# Side-chain swaps in an antibody against a DUF2442 protein

The target is a DUF2442 domain-containing protein from Flavobacterium, possibly a single domain of it. Its site consists mostly of strands, with neighboring loop and helix residues.

Target sequence: MLKVTRIVEINQYTLTCEFDSGAVKKLDILPLIENQKHLNGVASLKNKTLFDQVAVGPMGEVFWPNIVNSKSGDVWNYDISPEYVFFHGSDID

Starting antibody Fv: VH: EVQLVESGGGLVQPGGSLRLSCAASGFTFSLASIHWVRQAPGKGLEWVASIYISTDYISYADSVKGRFTISADTSKNTAYLQMNSLRAEDTAVYYCAREDYNYGSGGTLIGFAYWGQGTLVTVSS VL: DIQMTQSPSSLSASVGDRVTITCRASQSILSFFFAWYQQKPGKAPKLLIYSASNLQSGVPSRFSGSRSGTDFTLTISSLQPEDFATYYCQQIRSKSPYTFGQGTKVELK

The predicted pose of the binder on its target:
Amino acid sequence: MLKVTRIVEINQYTLTCEFDSGAVKKLDILPLIENQKHLNGVASLKNKTLFDQVAVGPMGEVFWPNIVNSKSGDVWNYDISPEYVFFHGSDID
Amino acid sequence: EVQLVESGGGLVQPGGSLRLSCAASGFTFSLASIHWVRQAPGKGLEWVASIYISTDYISYADSVKGRFTISADTSKNTAYLQMNSLRAEDTAVYYCAREDYNYGSGGTLIGFAYWGQGTLVTVSS
Amino acid sequence: DIQMTQSPSSLSASVGDRVTITCRASQSILSFFFAWYQQKPGKAPKLLIYSASNLQSGVPSRFSGSRSGTDFTLTISSLQPEDFATYYCQQIRSKSPYTFGQGTKVELK
């Protein structure tokens, strides 16, 4: 199973991620933030203070805590699958 | 302020066991990594084990695989190194360390920016 | 595994000398995964250089790091009395777990 092991660089809205395979991928998050009009709260990630709270989750996903507001009023993480980062990211190594 | 404090070192006979603790404060422990590095008297640095706490991604040096176990307890902000089947060559000062990241404009992986004071383990008859 | 080979193992130098220490990786590694440390007797190591060439906060500007292929270099432009210490390189890729070089002792001539 493909997993991000750590985020080795944040440059503006671009993440550089190391994978358990040894691959290193770079992905610009800004288009995802701007194009997620259906998920309430994701636009707040343009705030660098919130964006820089990015971390790696238990399944190797990249996530931001407490970003998405559900229809029931709950607040959830916004996350990106490791597969998305791997296949849409640009190779560095 | 980030702090790492090792404890649990001491004198132990070959074949014995010892558990080291690395008490952490000043950062979000559950999203961090903790690393054990040892140094035998008069010798260089040797990486021993690492845990990335959120993913439970664990690695060991070949010299300790099967004998040492790294773990973390997020309720206590403490990482542990359980050392079993100890040998004379395990005699060393054991440090715990944490990776840092310079997140902000141009943030990047910094490496082991924070180290504890070390705890001495002596394996001798 | 990625092996890190430092040279020299030791050197003698005078205050004011330019000192150069080399670390060779057995495989290519990105600069993100390379660091230099200083250690004085009885103390924990201190991070000097991260990402091959970036100075850690509080490290004097006489220290610099560079990379050429698989060779990484630590330079002290004008050695000071507090710089007599042992220096270690380290690779920090999570897949090929952390490897330190064997160390370079810098001694007063």

Numbering is sequential along each chain. Heavy-chain CDR-H3 makes backbone hydrogen bonds with target V8 and I10, both chains engage target R6, and the light chain covers target E18 and V24.

All structures and binding outcomes here are computed predictions, not measurements. Each trial modifies the template, the best design so far.

## Trial 1: light-chain S to Y at position 94

What happens when this CDR-L3 serine becomes a bulky aromatic?

Result: The swap is expected to reduce affinity. Tyrosine rests against target T5, E18 and D20 but loses serine's side-chain hydrogen bonds to T5 and E18, probably because its hydroxyl sits too far out.

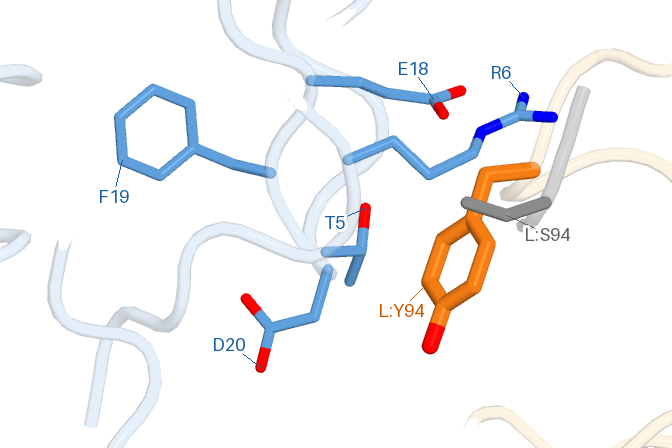
Light-chain S (gray) to Y (orange) at position 94, with target T5, E18 and D20 in blue. Here and below, any dashes link polar atoms that lie close in one sampled model; the text counts only contacts that most of the models share.

## Trial 2: heavy-chain Y to M at position 52

How does flexible methionine compare with tyrosine in CDR-H2?

Result: The prediction is essentially unchanged, and the template stays. The hydrogen bond to target R6 disappears, but methionine lies against target T5 and R6, which may compensate.

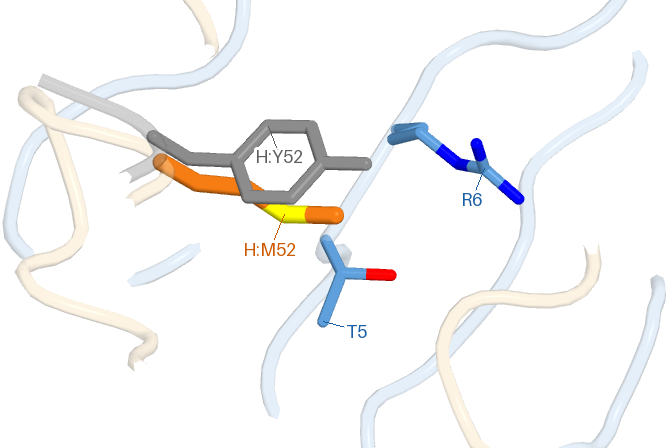
Heavy-chain Y to M at position 52, beside target T5 and R6.

## Trial 3: heavy-chain Y to F at position 52; light-chain F to M at 33 and K to T at 95

What follows from changing CDR-H2, CDR-L1 and CDR-L3 together?

Result: A large predicted loss follows. The original residues touch target R6, V8, E18, S21, G22 and V24. The variant cannot be placed reliably, so contacts cannot identify a cause.

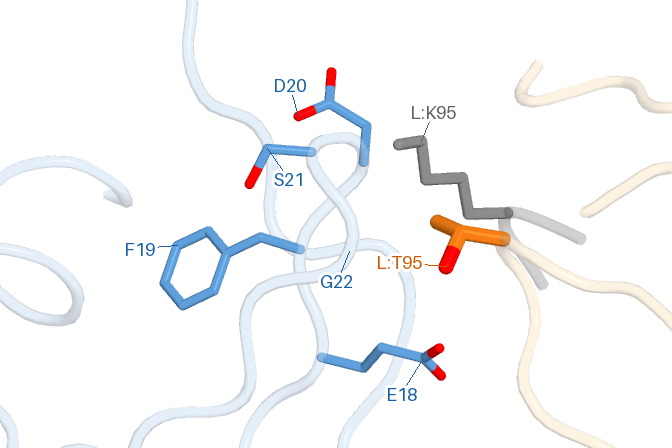
Light-chain K to T at position 95, near target S21 and G22.

## Trial 4: light-chain L to N at position 30

What does a polar amide do at this CDR-L1 position?

Result: It is predicted to destabilize the complex. Leucine nestles against target V24, I92 and D93. With asparagine the binding arrangement is uncertain, though an amide plausibly suits this largely nonpolar patch poorly.

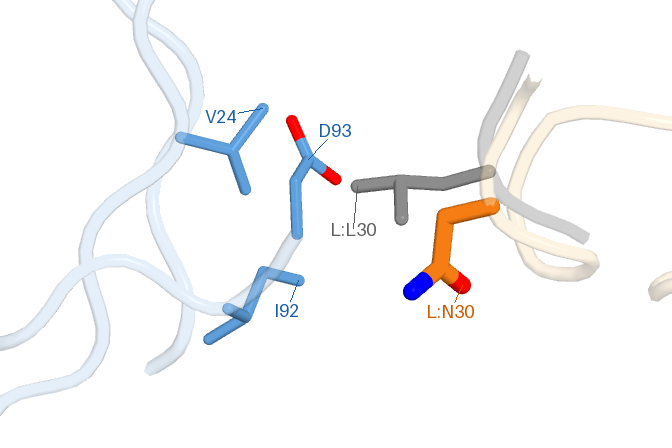
Light-chain L to N at position 30, with target V24, I92 and D93.

## Trial 5: light-chain Y to G at position 98

What comes of removing this CDR-L3 side chain?

Result: The variant comes out ahead in the prediction and becomes the template. Tyrosine only grazes target R6, and glycine makes no lasting contact, while heavy-chain Y57 gains contact with target D20. Removing the ring may let neighboring loops settle differently.

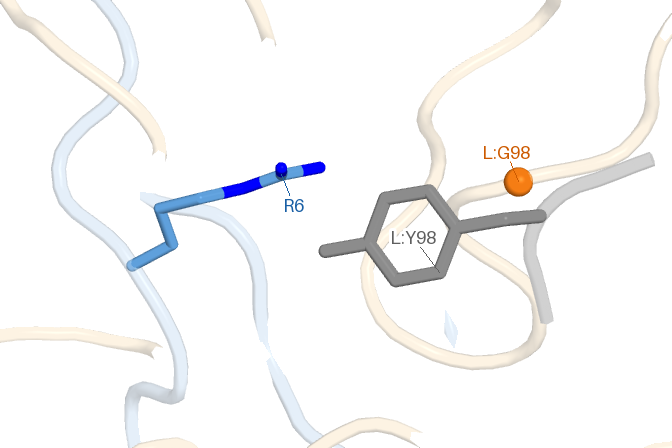
Light-chain Y to G at position 98, near target R6.

## Trial 6: light-chain L to F at position 30

How does a larger hydrophobic residue fare in CDR-L1?

Result: The predicted effect is negative. Phenylalanine meets target V24, I92 and D93 just as leucine does, so the contacts leave the loss unexplained. Leucine's shape may simply fit better.

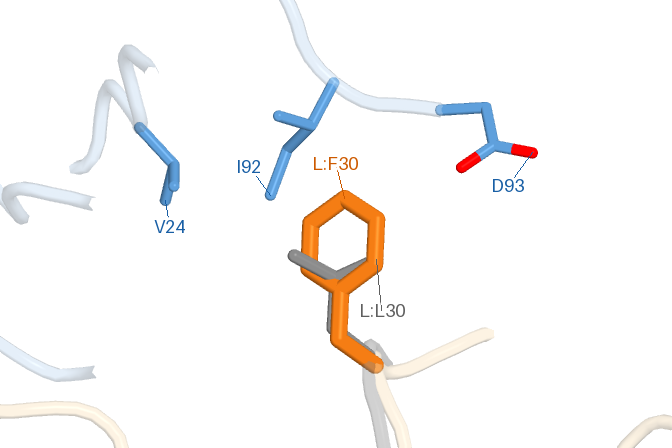
Light-chain L to F at position 30, with target V24, I92 and D93.

## Trial 7: heavy-chain T to I at position 55, Y to R at 103 and G to T at 106

What do a more hydrophobic CDR-H2 and a more positive CDR-H3 bring?

Result: Together the swaps are expected to enhance affinity, and all enter the template. Where threonine made glancing contacts, heavy-chain I55 presses against target T5 and P58. Heavy-chain R103 trades tyrosine's hydrogen bond to the target I7 backbone for a salt bridge with target D52, although it approaches the like-charged K48.

Heavy-chain T106 packs against target I10 and V54 and hydrogen-bonds to the latter's backbone, while neighboring residues lose hydrogen bonds to target V8 and I10. The new contacts apparently outweigh the losses, but no single swap can be credited.

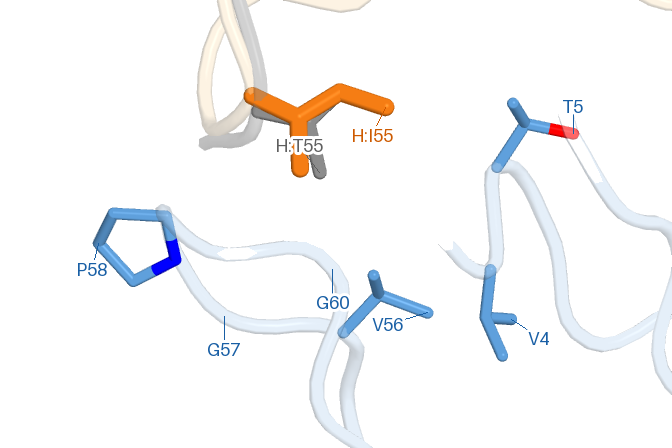
Heavy-chain T to I at position 55, with target T5 and P58.

## Trial 8: light-chain S to T at position 94

Does adding a methyl group beside this hydroxyl matter?

Result: Predicted affinity holds about level, and serine stays. Threonine preserves the hydrogen bonds to target T5 and E18, suggesting that a short hydroxyl side chain is what counts. Its extra packing may be offset by losses elsewhere, including the salt bridge to target D52.

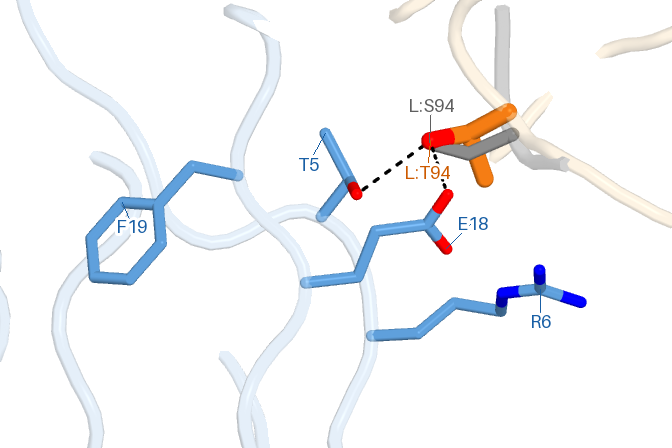
Light-chain S to T at position 94, with target T5, R6 and E18.

## Trial 9: heavy-chain Y to M at position 57

What if methionine replaces this CDR-H2 ring?

Result: The predicted effect is neutral, leaving the template unchanged. Methionine keeps tyrosine's contact with target T5 but not D20, so the ring appears dispensable.

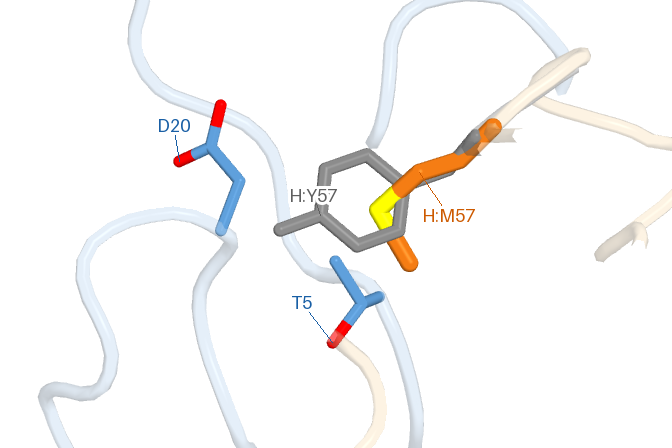
Heavy-chain Y to M at position 57, beside target T5 and D20.

## Trial 10: heavy-chain Y to Q at position 57

How does glutamine behave in the same place?

Result: It comes out behind in the prediction. Like methionine, it touches target T5 and loses D20, so that loss alone is no explanation. Its polarity may be responsible, or the accompanying loss of heavy-chain T106's hydrogen bond to target V54.

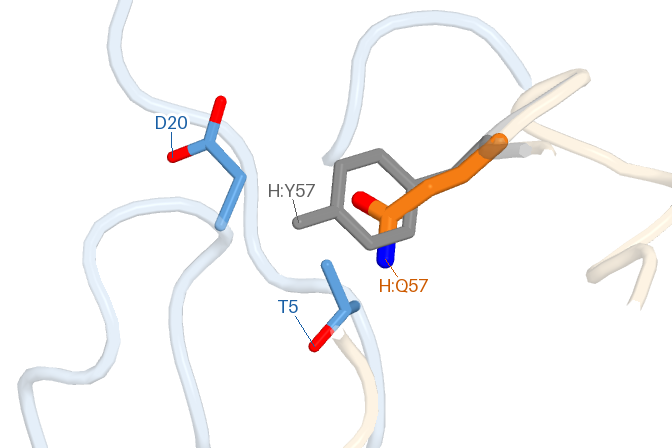
Heavy-chain Y to Q at position 57, beside target T5 and D20.

## Trial 11: heavy-chain S to M at position 54

What happens when a small polar CDR-H2 residue becomes long and nonpolar?

Result: The swap is predicted to stabilize the complex and joins the template. Serine's hydrogen bond to the target V56 backbone gives way to packing against target G57 and P58. Covering that surface is plausibly worth more than a bond that water can also supply.

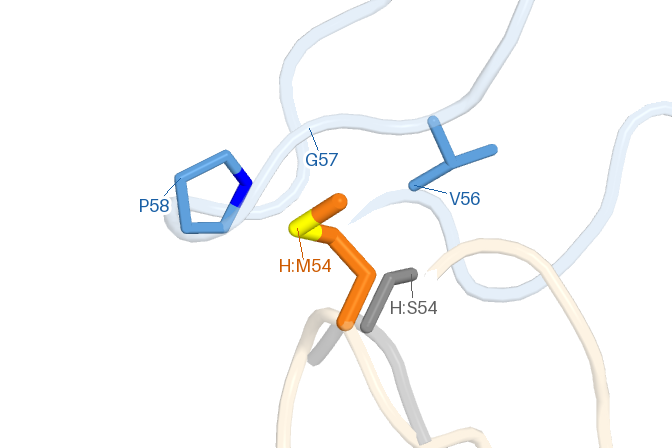
Heavy-chain S to M at position 54, with target V56, G57 and P58.

## Trial 12: heavy-chain S to G at position 105; light-chain F to I at 33 and S to G at 94

How does the complex respond to smaller side chains in three loops?

Result: Affinity is expected to fall sharply. Light-chain I33 loses phenylalanine's contacts with target R6, V8, E18 and V24, and light-chain G94 keeps only its backbone hydrogen bond to target E18. Heavy-chain position 105 has little contact either way. The light-chain losses are likelier causes, though neither is isolated.

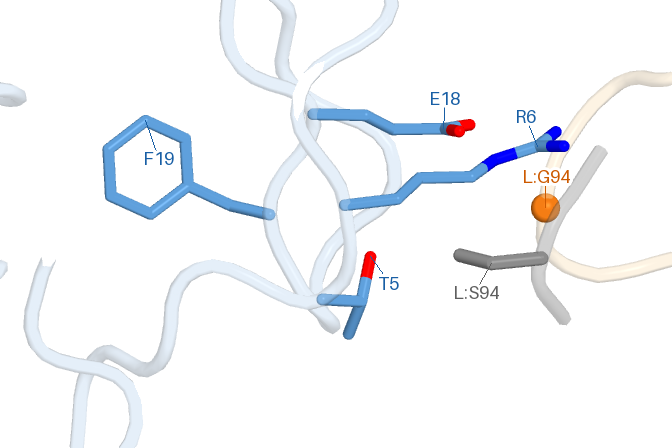
Light-chain S to G at position 94, with target T5, R6 and E18.

## Trial 13: heavy-chain E to Y at position 99 and G to S at 107; light-chain F to H at 32

What is the net effect of these CDR-H3 and CDR-L1 swaps?

Result: They amount to a predicted loss. Heavy-chain Y99 merely brushes target R6, where glutamate formed a salt bridge. Heavy-chain S107 gains a backbone hydrogen bond with target I10, and light-chain H32 retains contact with target V8 and E9. The missing charge pair is a plausible but unproven cause.

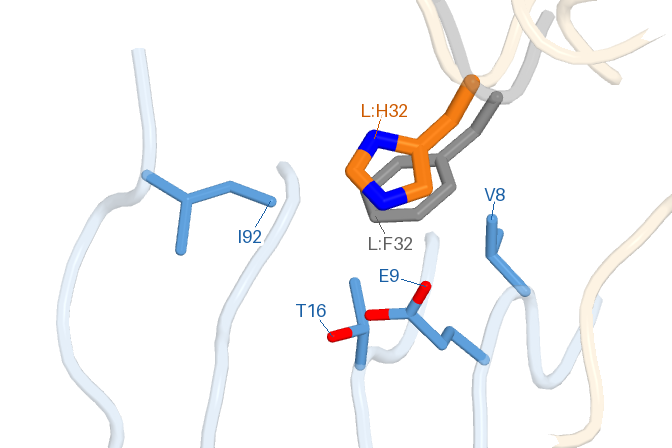
Light-chain F to H at position 32, with target V8 and E9.

## Trial 14: heavy-chain D to G at position 100

Does removing this CDR-H3 carboxylate make a difference?

Result: It brings a predicted gain, and the template takes the glycine. Neither residue holds a stable target contact, although heavy-chain T106 now touches target D52. The effect is presumably indirect, through loop flexibility or reduced negative charge.

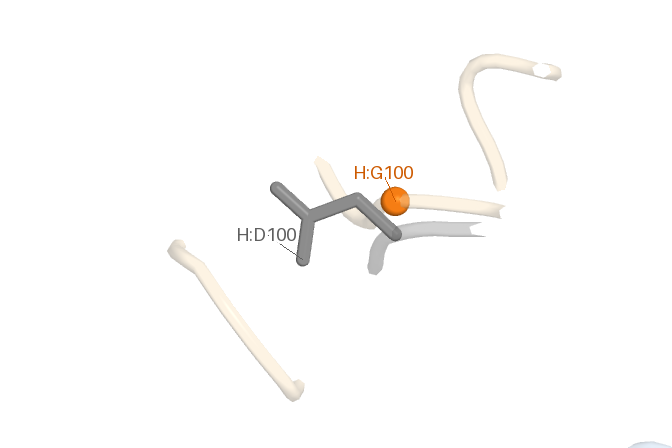
Heavy-chain D to G at position 100, with no target residue close enough to show.

## Trial 15: heavy-chain Y to D at position 52; light-chain I to Y at 92 and S to Y at 94

What do an acid and two new rings do around target R6?

Result: The predicted effect is strongly negative. Heavy-chain D52 forms no salt bridge with target R6 and loses tyrosine's contacts there. Light-chain Y92 keeps the backbone bond to that arginine, while light-chain Y94 again forfeits the side-chain bonds to target T5 and E18. Trial 1 suggests that this last swap contributes, but the others' shares are unknown.

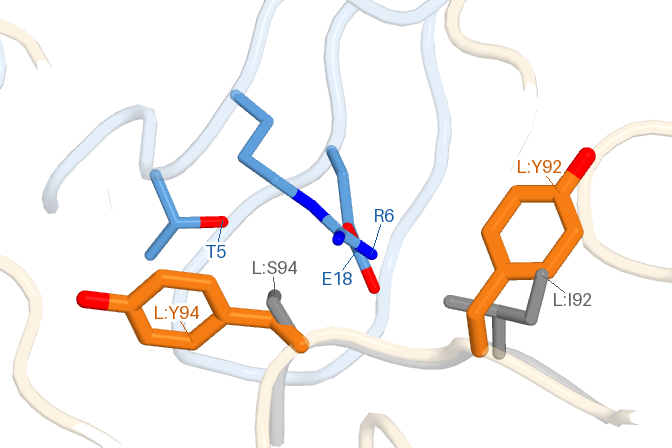
Light-chain I to Y at position 92 and S to Y at 94, with target T5, R6 and E18.

## The final design

The template from trial 14 is the best overall, far ahead of the start in the prediction. It carries light-chain G98 and heavy-chain M54, I55, G100, R103 and T106.

Final sequence: VH: EVQLVESGGGLVQPGGSLRLSCAASGFTFSLASIHWVRQAPGKGLEWVASIYIMIDYISYADSVKGRFTISADTSKNTAYLQMNSLRAEDTAVYYCAREGYNRGSTGTLIGFAYWGQGTLVTVSS VL: DIQMTQSPSSLSASVGDRVTITCRASQSILSFFFAWYQQKPGKAPKLLIYSASNLQSGVPSRFSGSRSGTDFTLTISSLQPEDFATYYCQQIRSKSPGTFGQGTKVELK

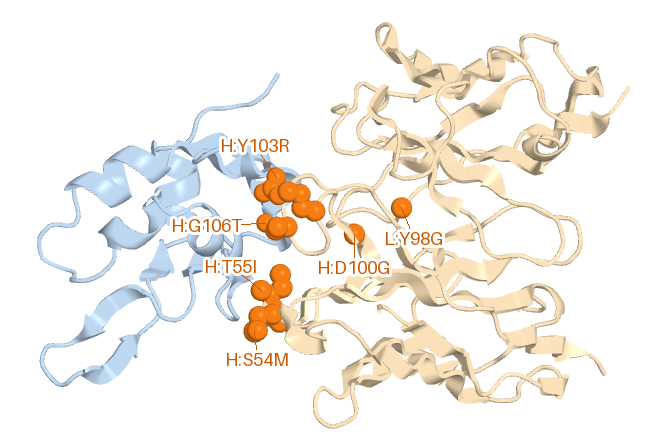
The final complex, with the target pale blue, the binder pale orange and side chains that differ from the start as orange spheres.

## What this target wants

The predictions favor keeping CDR-H3's backbone pairing with target V8 and I10, and an acidic heavy-chain residue 99 facing target R6. On the light chain, they favor serine or threonine at 94 for target T5 and E18, leucine at 30 for target V24 and I92, and probably phenylalanine at 33. Evidence for heavy-chain 99 and light-chain 33 comes only from combined swaps.

On the heavy chain, they favor methionine at 54 over target G57 and P58, and tyrosine or methionine at 52 and 57. Heavy-chain I55, R103 and T106 help as a group, adding packing and a salt bridge to target D52. Glycine is preferred at heavy-chain 100 and light-chain 98, where the original side chains scarcely engage the target.

The predictions argue against tyrosine at light-chain 94, asparagine or phenylalanine at light-chain 30, glutamine at heavy-chain 57, and disturbing several contacts around target R6 and E18 at once.